# Mutating a nanobody against the molybdopterin synthase sulfur carrier subunit

The nanobody covers a largely hydrophobic patch of strands on the bacterial molybdopterin synthase sulfur carrier subunit, together with neighboring loops and the C-terminal tail. All structures and changes in binding described here come from computation, and none has been checked by experiment.

Target sequence: MITIKYFASLKSIAEKEEDSLDIENPISIDQLSDIISKTAPKMGAVIREKKVMISVNQEMASADTIIRDGDEVAFLPPFSGGSI

Starting nanobody: QLQLVESGGGLVQAGGSMRLSCAASGSISDSLLGWHRQAPGKQRELVAAILDDTEIYDDSVKGRFTISRDNTKNTVYLQMNSLKVEDTAVYYCARKDFSGDDETDYWGQGTQVTVSS

Predicted structure:
């Protein structure tokens, strides 16, 4: 089971502060985005558009980051990268 | 008036340590705080950020740099250890406030960090 935390304005976009997700196998950020999109499509879109900071166990995620059972994922608003 | 004032930069030998400070003119307890850096000819990049008890680090600095804050002094810190020449950059303190529906970013003027071999 992974833990997902949403911070600041992302709580409203996701309509939750925290979630848990059972995974049978490790997943990518793109796969997590697809799963989140099923219940919070706006949050899924924010992730796919790279308009969010993503951490996995307190390390900034990269395109090749893999999320494993027991991981903590956090979504935070970006600095100076928002809309104009 | 919200202001951010960085200090603590300068010249340091590779392998050395340095601590940057960023003093804010108002309460930081509800703010997203971060450090960014910009090397010559490169884009400004996030180094570390903190919100509540959650810290995030760029892969290039994790294990070497530590972000922290003291809410009683309205100050955020960046402890930099095992410095490398590629850490040479202007370091900027950044703050994002969440007031009502508004998100507002504030940036300091920057402090130069130069790591010599």
């Amino acid at each position: 089971m992974i833990t997902i935390k949403y911070f600041a304005s992302l709580k409203s976009i996701a309509e939750k502060e925290e979630d848990s997700l059972d995974i049978e196998n490790p997943i990518s950020i793109d796969q997590l985005s697809d799963i989140i999109s099923k219940t919070a499509p706006k949050m899924g879109a924010v992730i796919r558009e790279k308009k969010v900071m993503i951490s996995v166990n307190q390390e900034m995620a990269s395109a090749d980051t893999i999320i494993r059972d027991g991981d903590e994922v956090a979504f935070l608003p970006p600095f100076s990268g928002g809309s104009i | 008036q919200l202001q951010l004032v960085e200090s603590g930069g300068g010249l340091v030998q590779a392998g050395g340590s340095m601590r940057l400070s960023c003093a804010a003119s108002g309460s930081i307890s509800d703010s997203l705080l971060g450090w960014h850096r910009q090397a010559p000819g490169k884009q400004r990049e996030l180094v570390a950020a903190i919100l509540d008890d959650t810290e995030i680090y760029d892969d290039s600095v994790k294990g070497r740099f530590t972000i922290s804050r003291d809410n009683t002094k309205n100050t955020v810190y960046l402890q930099m250890n095992s410095l490398k020449v590629e850490d040479t950059a202007v370091y900027y303190c950044a703050r994002k406030d969440f007031s009502g529906d508004d998100e507002t970013d504030y940036w300091g003027q920057g402090t130069q960090v130069t790591v010599s071999s």

Residues are numbered sequentially along each chain, without an antibody numbering scheme. Each mutant is made from, and compared with, the parent: the best design up to that point.

## Mutant 1: D52G and D105E

With D52G and D105E, the design ranks about the same, and neither mutation is kept. Asp52 in CDR2 only grazes target Phe7, so glycine appears to have little to lose. In CDR3, Glu105 keeps the aspartate's hydrogen bonds to target Ser80 and adds packing against Phe79 and Ser80, while binder Lys96 leaves target Pro77.

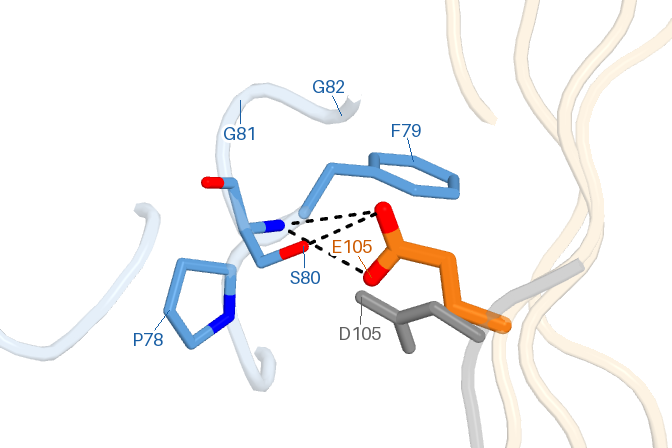
D105E beside target Pro78 to Gly82, with the old side chain in gray, the new one in orange and the target in blue. Each close-up shows one of several predicted models, with close polar atoms joined by dashes; the description keeps to bonds found in a majority of the models.

## Mutant 2: D52E and I56M

D52E with I56M ranks far better and becomes the parent. Glutamate is one methylene longer than aspartate, and Glu52 now rests against target Phe7 and forms a salt bridge with Lys11. Met56, also in CDR2, covers target Met53, Ser55 and Met60 as isoleucine did. Binder Leu46 gains contact with target Met53, and binder Thr54 with target Leu76. The salt bridge is a plausible source of the gain, though the flexible methionine may contribute too.

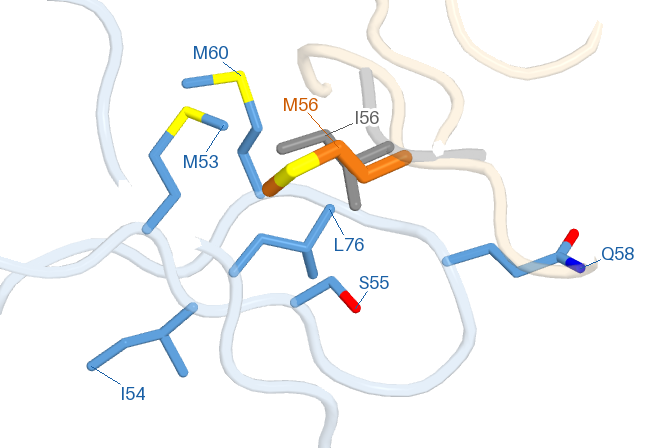
I56M among target Met53, Ser55, Met60 and Leu76.

## Mutant 3: L51Y and E55D

L51Y and E55D make the modelled interface deteriorate sharply, so the parent stays. Tyr51 retains the leucine's contacts with target Phe7 and Leu76 and adds Ala8, while binder Asp55 gains a hydrogen bond to target Gln58. However, binder Glu52 loses target Phe7 and Lys11, and Thr54 loses target Leu76. The larger ring may gain its contact by displacing its CDR2 neighbors.

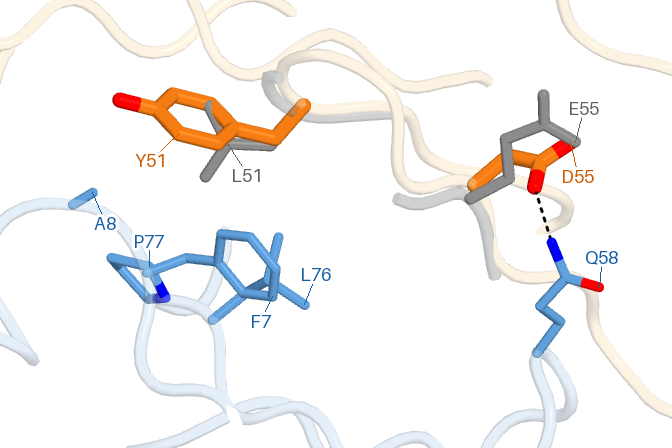
L51Y and E55D with target Phe7, Ala8, Gln58 and Leu76.

## Mutant 4: E55Q and Y57W

The E55Q, Y57W mutant is predicted to bind much more weakly and is dropped. Gln55 remains marginal to the interface. Trp57 preserves the tyrosine's backbone hydrogen bonds to target Gln58 and Met60 and adds packing against Gln58. Elsewhere, binder Lys62 trades a hydrogen bond to target Asn57 for a salt bridge with Glu59, and target Lys11 and Leu76 lose binder Glu52 and Thr54, respectively. These scattered changes suggest that CDR2 sits differently.

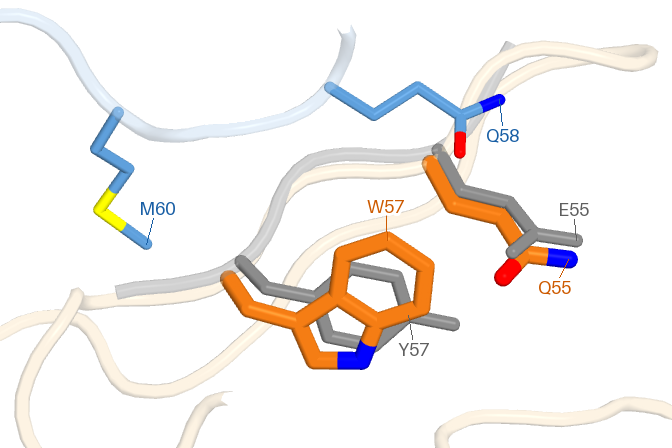
Y57W and E55Q near target Gln58 and Met60.

## Mutant 5: E55I and M56V

Combining E55I with M56V ranks worse, leaving the parent unchanged. Ile55 only brushes target Ser55 and Gln58, polar partners that offer a hydrocarbon little. Val56 meets the same residues as methionine, but binder Leu32 loses target Met53, and Thr54 loses target Leu76. The short, branched valine may fill this space less well.

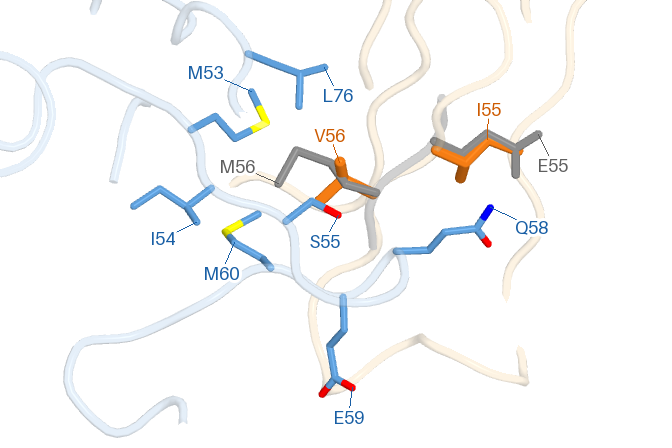
M56V and E55I facing target Met53, Ser55, Gln58 and Met60.

## Mutant 6: T54N and D105E

T54N and D105E leave the ranking essentially unchanged and are not carried forward. Asn54 keeps the threonine's contact with target Phe7 but gives up Leu76. Glu105 still hydrogen-bonds to target Ser80, exchanging its packing there for a hydrogen bond to the Gly81 backbone. These trades may be minor, or they may cancel.

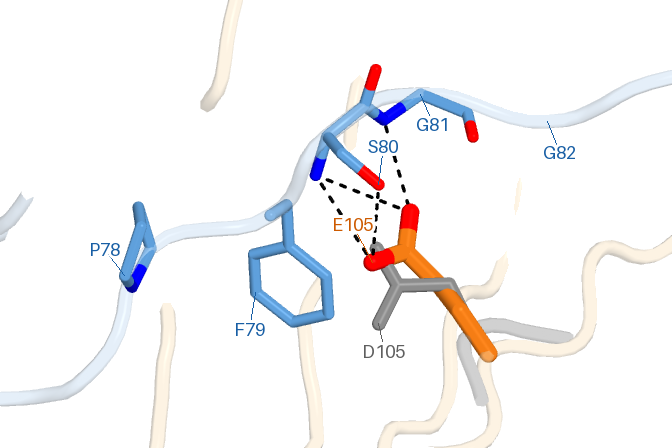
D105E alongside target Phe79, Ser80 and Gly81.

## Mutant 7: L32Q and T54G

The modelled interface deteriorates with L32Q and T54G, and the parent stands. Leu32 in CDR1 lies against target Met53 and Phe79. Glutamine keeps Phe79 and hydrogen-bonds to the target's Pro77 backbone, but loses Met53. Gly54, lacking a side chain, gives up most of the threonine's contact with target Phe7 and Leu76. Lost hydrophobic packing at either site could explain the result.

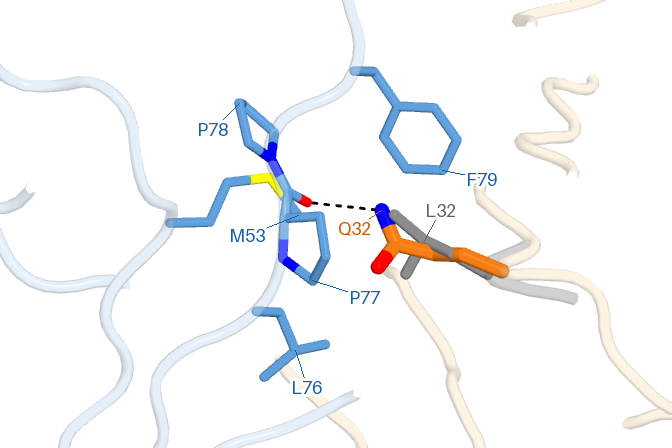
L32Q next to target Met53, Pro77 and Phe79.

## Mutant 8: L32F and F98M

L32F paired with F98M ranks far worse and is discarded. Locally little seems amiss: Phe32 adds target Leu76 to the leucine's partners, and Met98 in CDR3 covers target Ala8 and Pro77 as phenylalanine did. The losses appear in CDR2, where Glu52 no longer pairs with target Lys11 and Thr54 leaves target Phe7 and Leu76. Extra bulk at position 32 may push that loop aside.

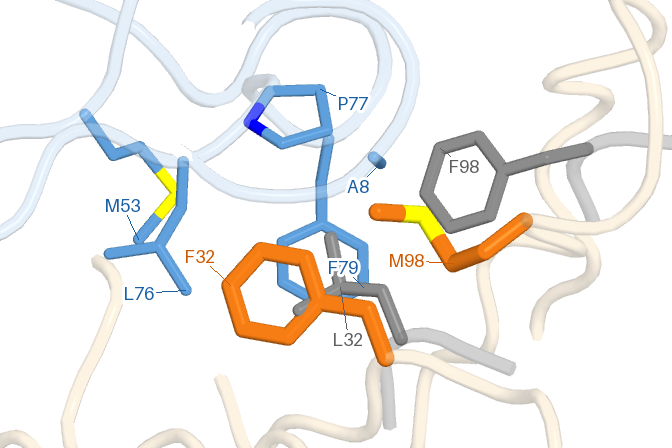
L32F and F98M with target Ala8, Met53, Leu76, Pro77 and Phe79.

## Mutant 9: L32R and R95H

With L32R and R95H, predicted binding is much weaker, and the parent is retained. Arg32 hydrogen-bonds to the backbone of target Pro77 and Pro78 but abandons Met53, while binder Lys96 loses target Phe79. Position 95 hardly meets the target with either side chain. As with glutamine, polar bonds from position 32 seem a poor substitute for leucine's hydrophobic fit.

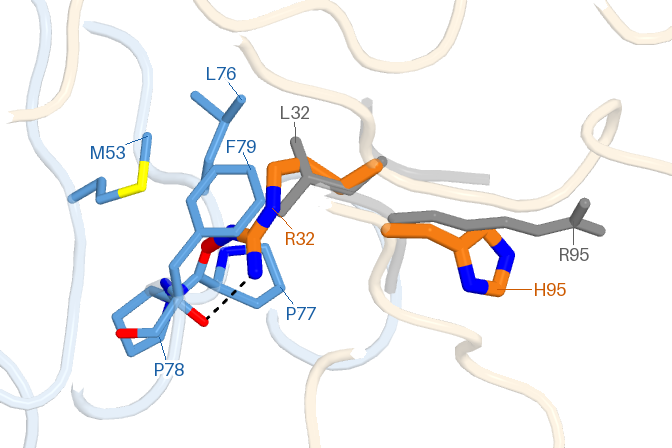
L32R and R95H around target Met53, Pro77, Pro78 and Phe79.

## Mutant 10: L32W and T54V

L32W plus T54V ranks far worse and is set aside. The mutant cannot be placed reliably on the target, so no new contacts explain the result. Tryptophan may simply be too large for the space Leu32 occupies against target Met53 and Phe79.

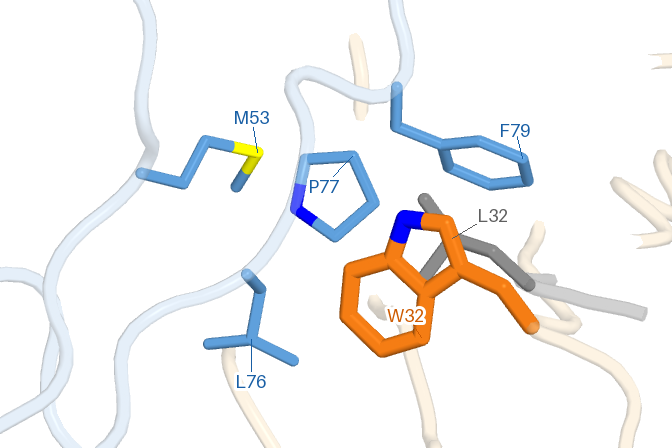
L32W in relation to target Met53, Leu76, Pro77 and Phe79.

## Mutant 11: D58V and A94W

D58V and A94W cause a large deterioration of the modelled interface, and neither is kept. Val58 has less contact with target Met60 than aspartate had. Trp94 in CDR3 touches target Phe79, as alanine did, but the surroundings rearrange: binder Ala49 gains that ring, His36 loses it, and Leu32 and Leu46 lose target Met53. A small residue at 94 probably leaves the room that Phe79 needs.

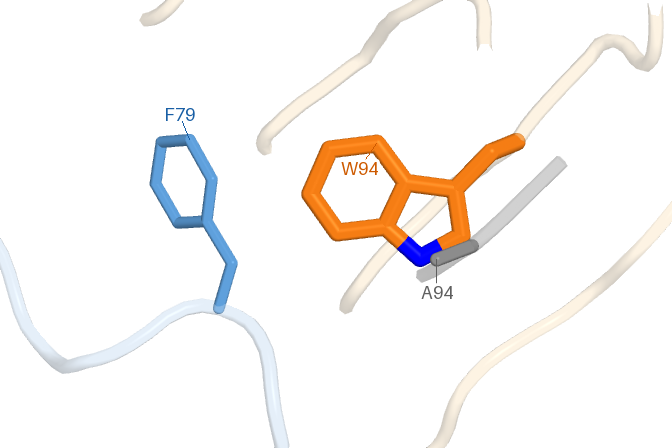
A94W beside target Phe79.

## Mutant 12: D58G and D105Y

The D58G, D105Y mutant ranks about level with the parent, which stays. Gly58 scarcely reaches target Met60, and Tyr105 makes no lasting contact, giving up the hydrogen bonds to target Ser80. Those bonds may be dispensable, or gains elsewhere may compensate: binder Glu52 bonds to the backbone of target Ala8, and binder Met56 reaches target Ile54.

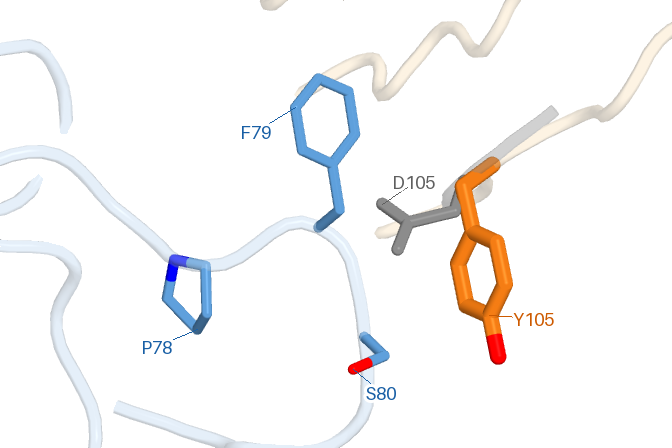
D105Y near target Pro78, Phe79 and Ser80.

## Mutant 13: D58M and D105E

D58M with D105E is predicted to bind more tightly and becomes the parent. Met58 lies against target Met60, as aspartate did, and Glu105 preserves the contacts with target Phe79 and Ser80, though binder Lys96 loses Phe79. No new partner explains the gain, but a nonpolar side chain should suit Met60 better than a carboxylate. D105E has appeared in neutral pairs, which points toward D58M without isolating it.

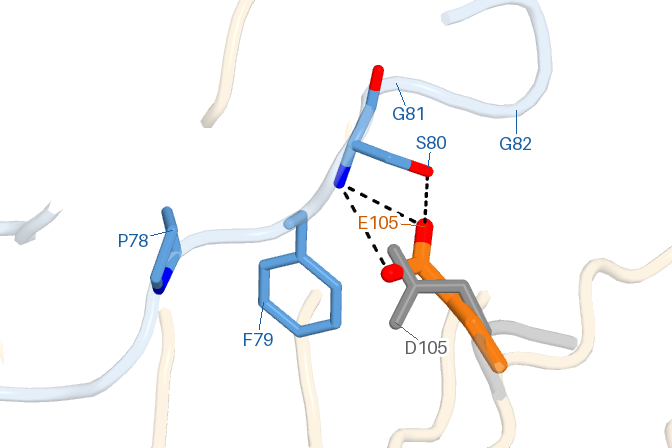
D105E with the target tail from Pro78 to Gly82.

## Mutant 14: E52D and E55D

Shortening two glutamates, through E52D and E55D, ranks worse, so both stay as they were. Asp52 still touches target Phe7 but loses the salt bridge to Lys11. The hydrogen bond that binder Asp55 gains to target Gln58 does not rescue the mutant. Since charge is unchanged, the result suggests that reach matters at position 52.

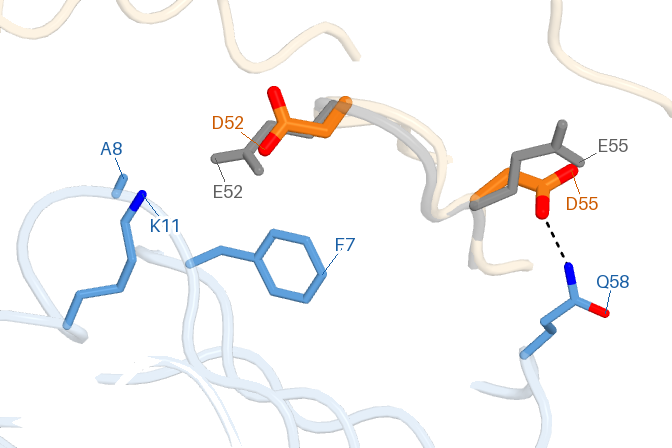
E52D and E55D with target Phe7, Ala8, Lys11 and Gln58.

## Mutant 15: A49I and Y57K

A49I and Y57K together rank far worse and are dropped. Ala49 in CDR2 only skims target Met53 and Phe79, whereas isoleucine presses against them and Leu76. In exchange, binder Leu32 and Leu46 lose Met53, and Leu46 also loses Phe79, which suggests crowding. Binder Lys57 keeps the backbone pairing with target Met60 but loses that with Gln58.

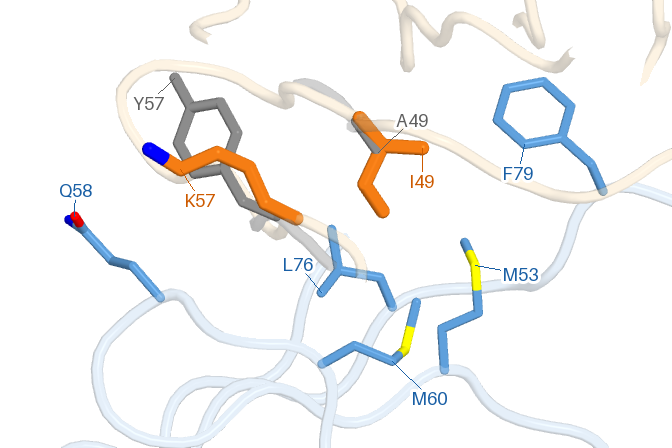
Y57K and A49I among target Met53, Gln58, Met60, Leu76 and Phe79.

## Mutant 16: A49M and E55L

With A49M and E55L, the modelled interface deteriorates markedly, and the parent remains. Met49 reaches target Met53, Leu76 and Phe79, while binder Leu55 stays at the fringe. Binder Leu32 and Leu46 suffer the same losses as with Ile49. Seeing this pattern with a different companion mutation strengthens the inference that position 49 should stay small.

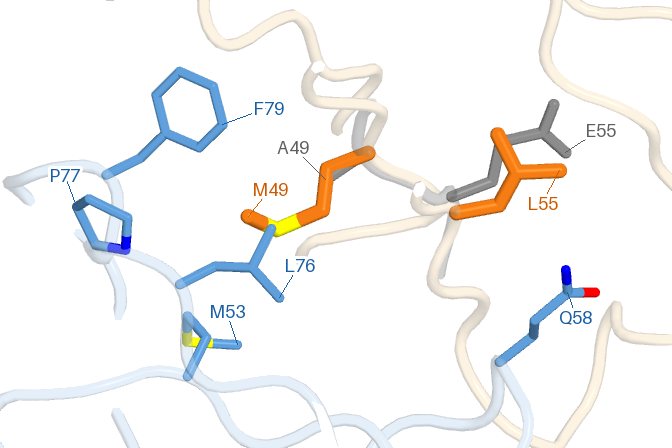
A49M and E55L with target Met53, Gln58, Leu76 and Phe79.

## Mutant 17: G34Y and E52F

The G34Y, E52F mutant ranks far worse and is discarded. Its placement on the target is too uncertain for contacts to be read. In the parent, Gly34 of CDR1 lies close to target Phe79, where a tyrosine might not fit, and phenylalanine at 52 could not form the salt bridge to target Lys11.

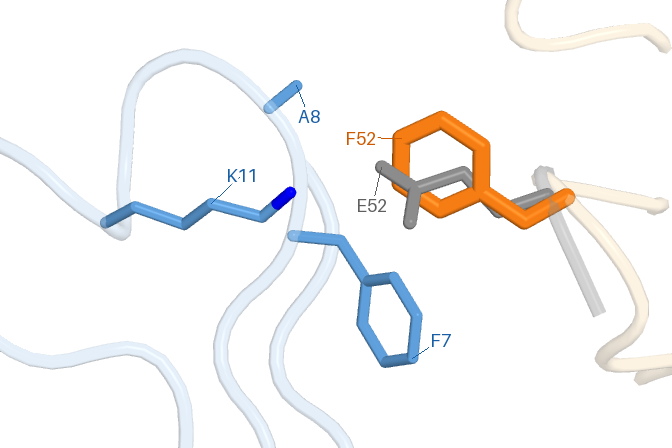
E52F, laid onto the parent's pose, near target Phe7, Ala8 and Lys11.

## Mutant 18: L51I and T54N

L51I and T54N improve the modelled interface, and both are kept. Ile51 covers target Phe7 and Leu76 as leucine did, Asn54 retains only Phe7, and binder Arg44 gains contact with target Gly82. These changes do not clearly explain the gain. Isoleucine's branching may fit better without adding bulk, but its effect cannot be separated from that of T54N.

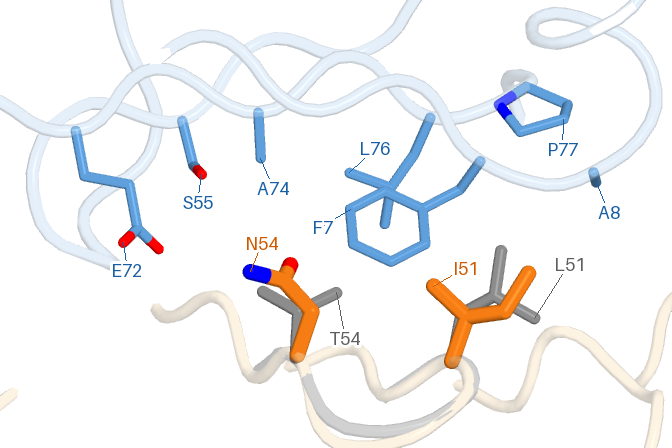
L51I and T54N facing target Phe7, Ala74 and Leu76.

## The final design

Mutant 18 is the best design overall and ranks far better than the start. It carries L51I, D52E, T54N, I56M, D58M and D105E.

Final nanobody: QLQLVESGGGLVQAGGSMRLSCAASGSISDSLLGWHRQAPGKQRELVAAIIEDNEMYMDSVKGRFTISRDNTKNTVYLQMNSLKVEDTAVYYCARKDFSGDDETEYWGQGTQVTVSS

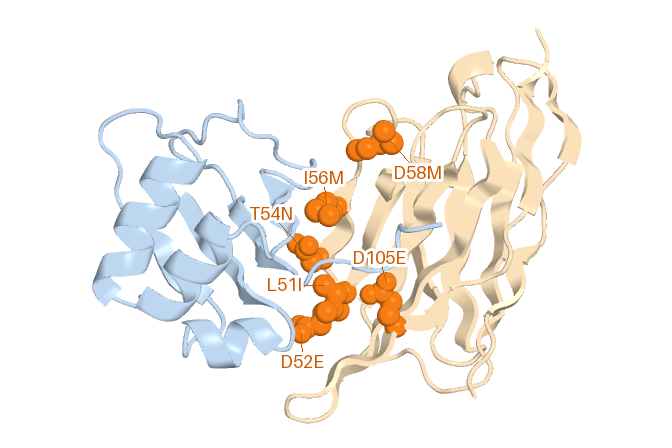
The final complex, with the target in pale blue, the binder in pale orange and side chains that differ from the start as orange spheres.

## What this target wants from a binder

The predictions favor a snug pocket for target Phe79, lined by binder Leu32, His36, Leu46 and Ala94, with the leucines also covering target Met53. Small residues at binder positions 34, 49 and 94 appear to keep it open. Every mutant that enlarges one of them, or replaces Leu32 with a polar or aromatic residue, ranks worse, although each carries a second mutation.

Along CDR2, the favored side chains are an aliphatic one at 51 against target Phe7 and Leu76, an acid at 52 long enough to reach target Lys11, and methionines at 56 and 58 around target Met60. Binder Tyr57 supplies backbone pairing with target Gln58 and Met60, while Phe98 in CDR3 covers target Ala8 and Pro77. Binder positions 54 and 105 seem more tolerant, and no mutant that replaces Glu55 helps.

Above all, the predictions argue against added bulk that wins a local contact while neighboring residues lose theirs.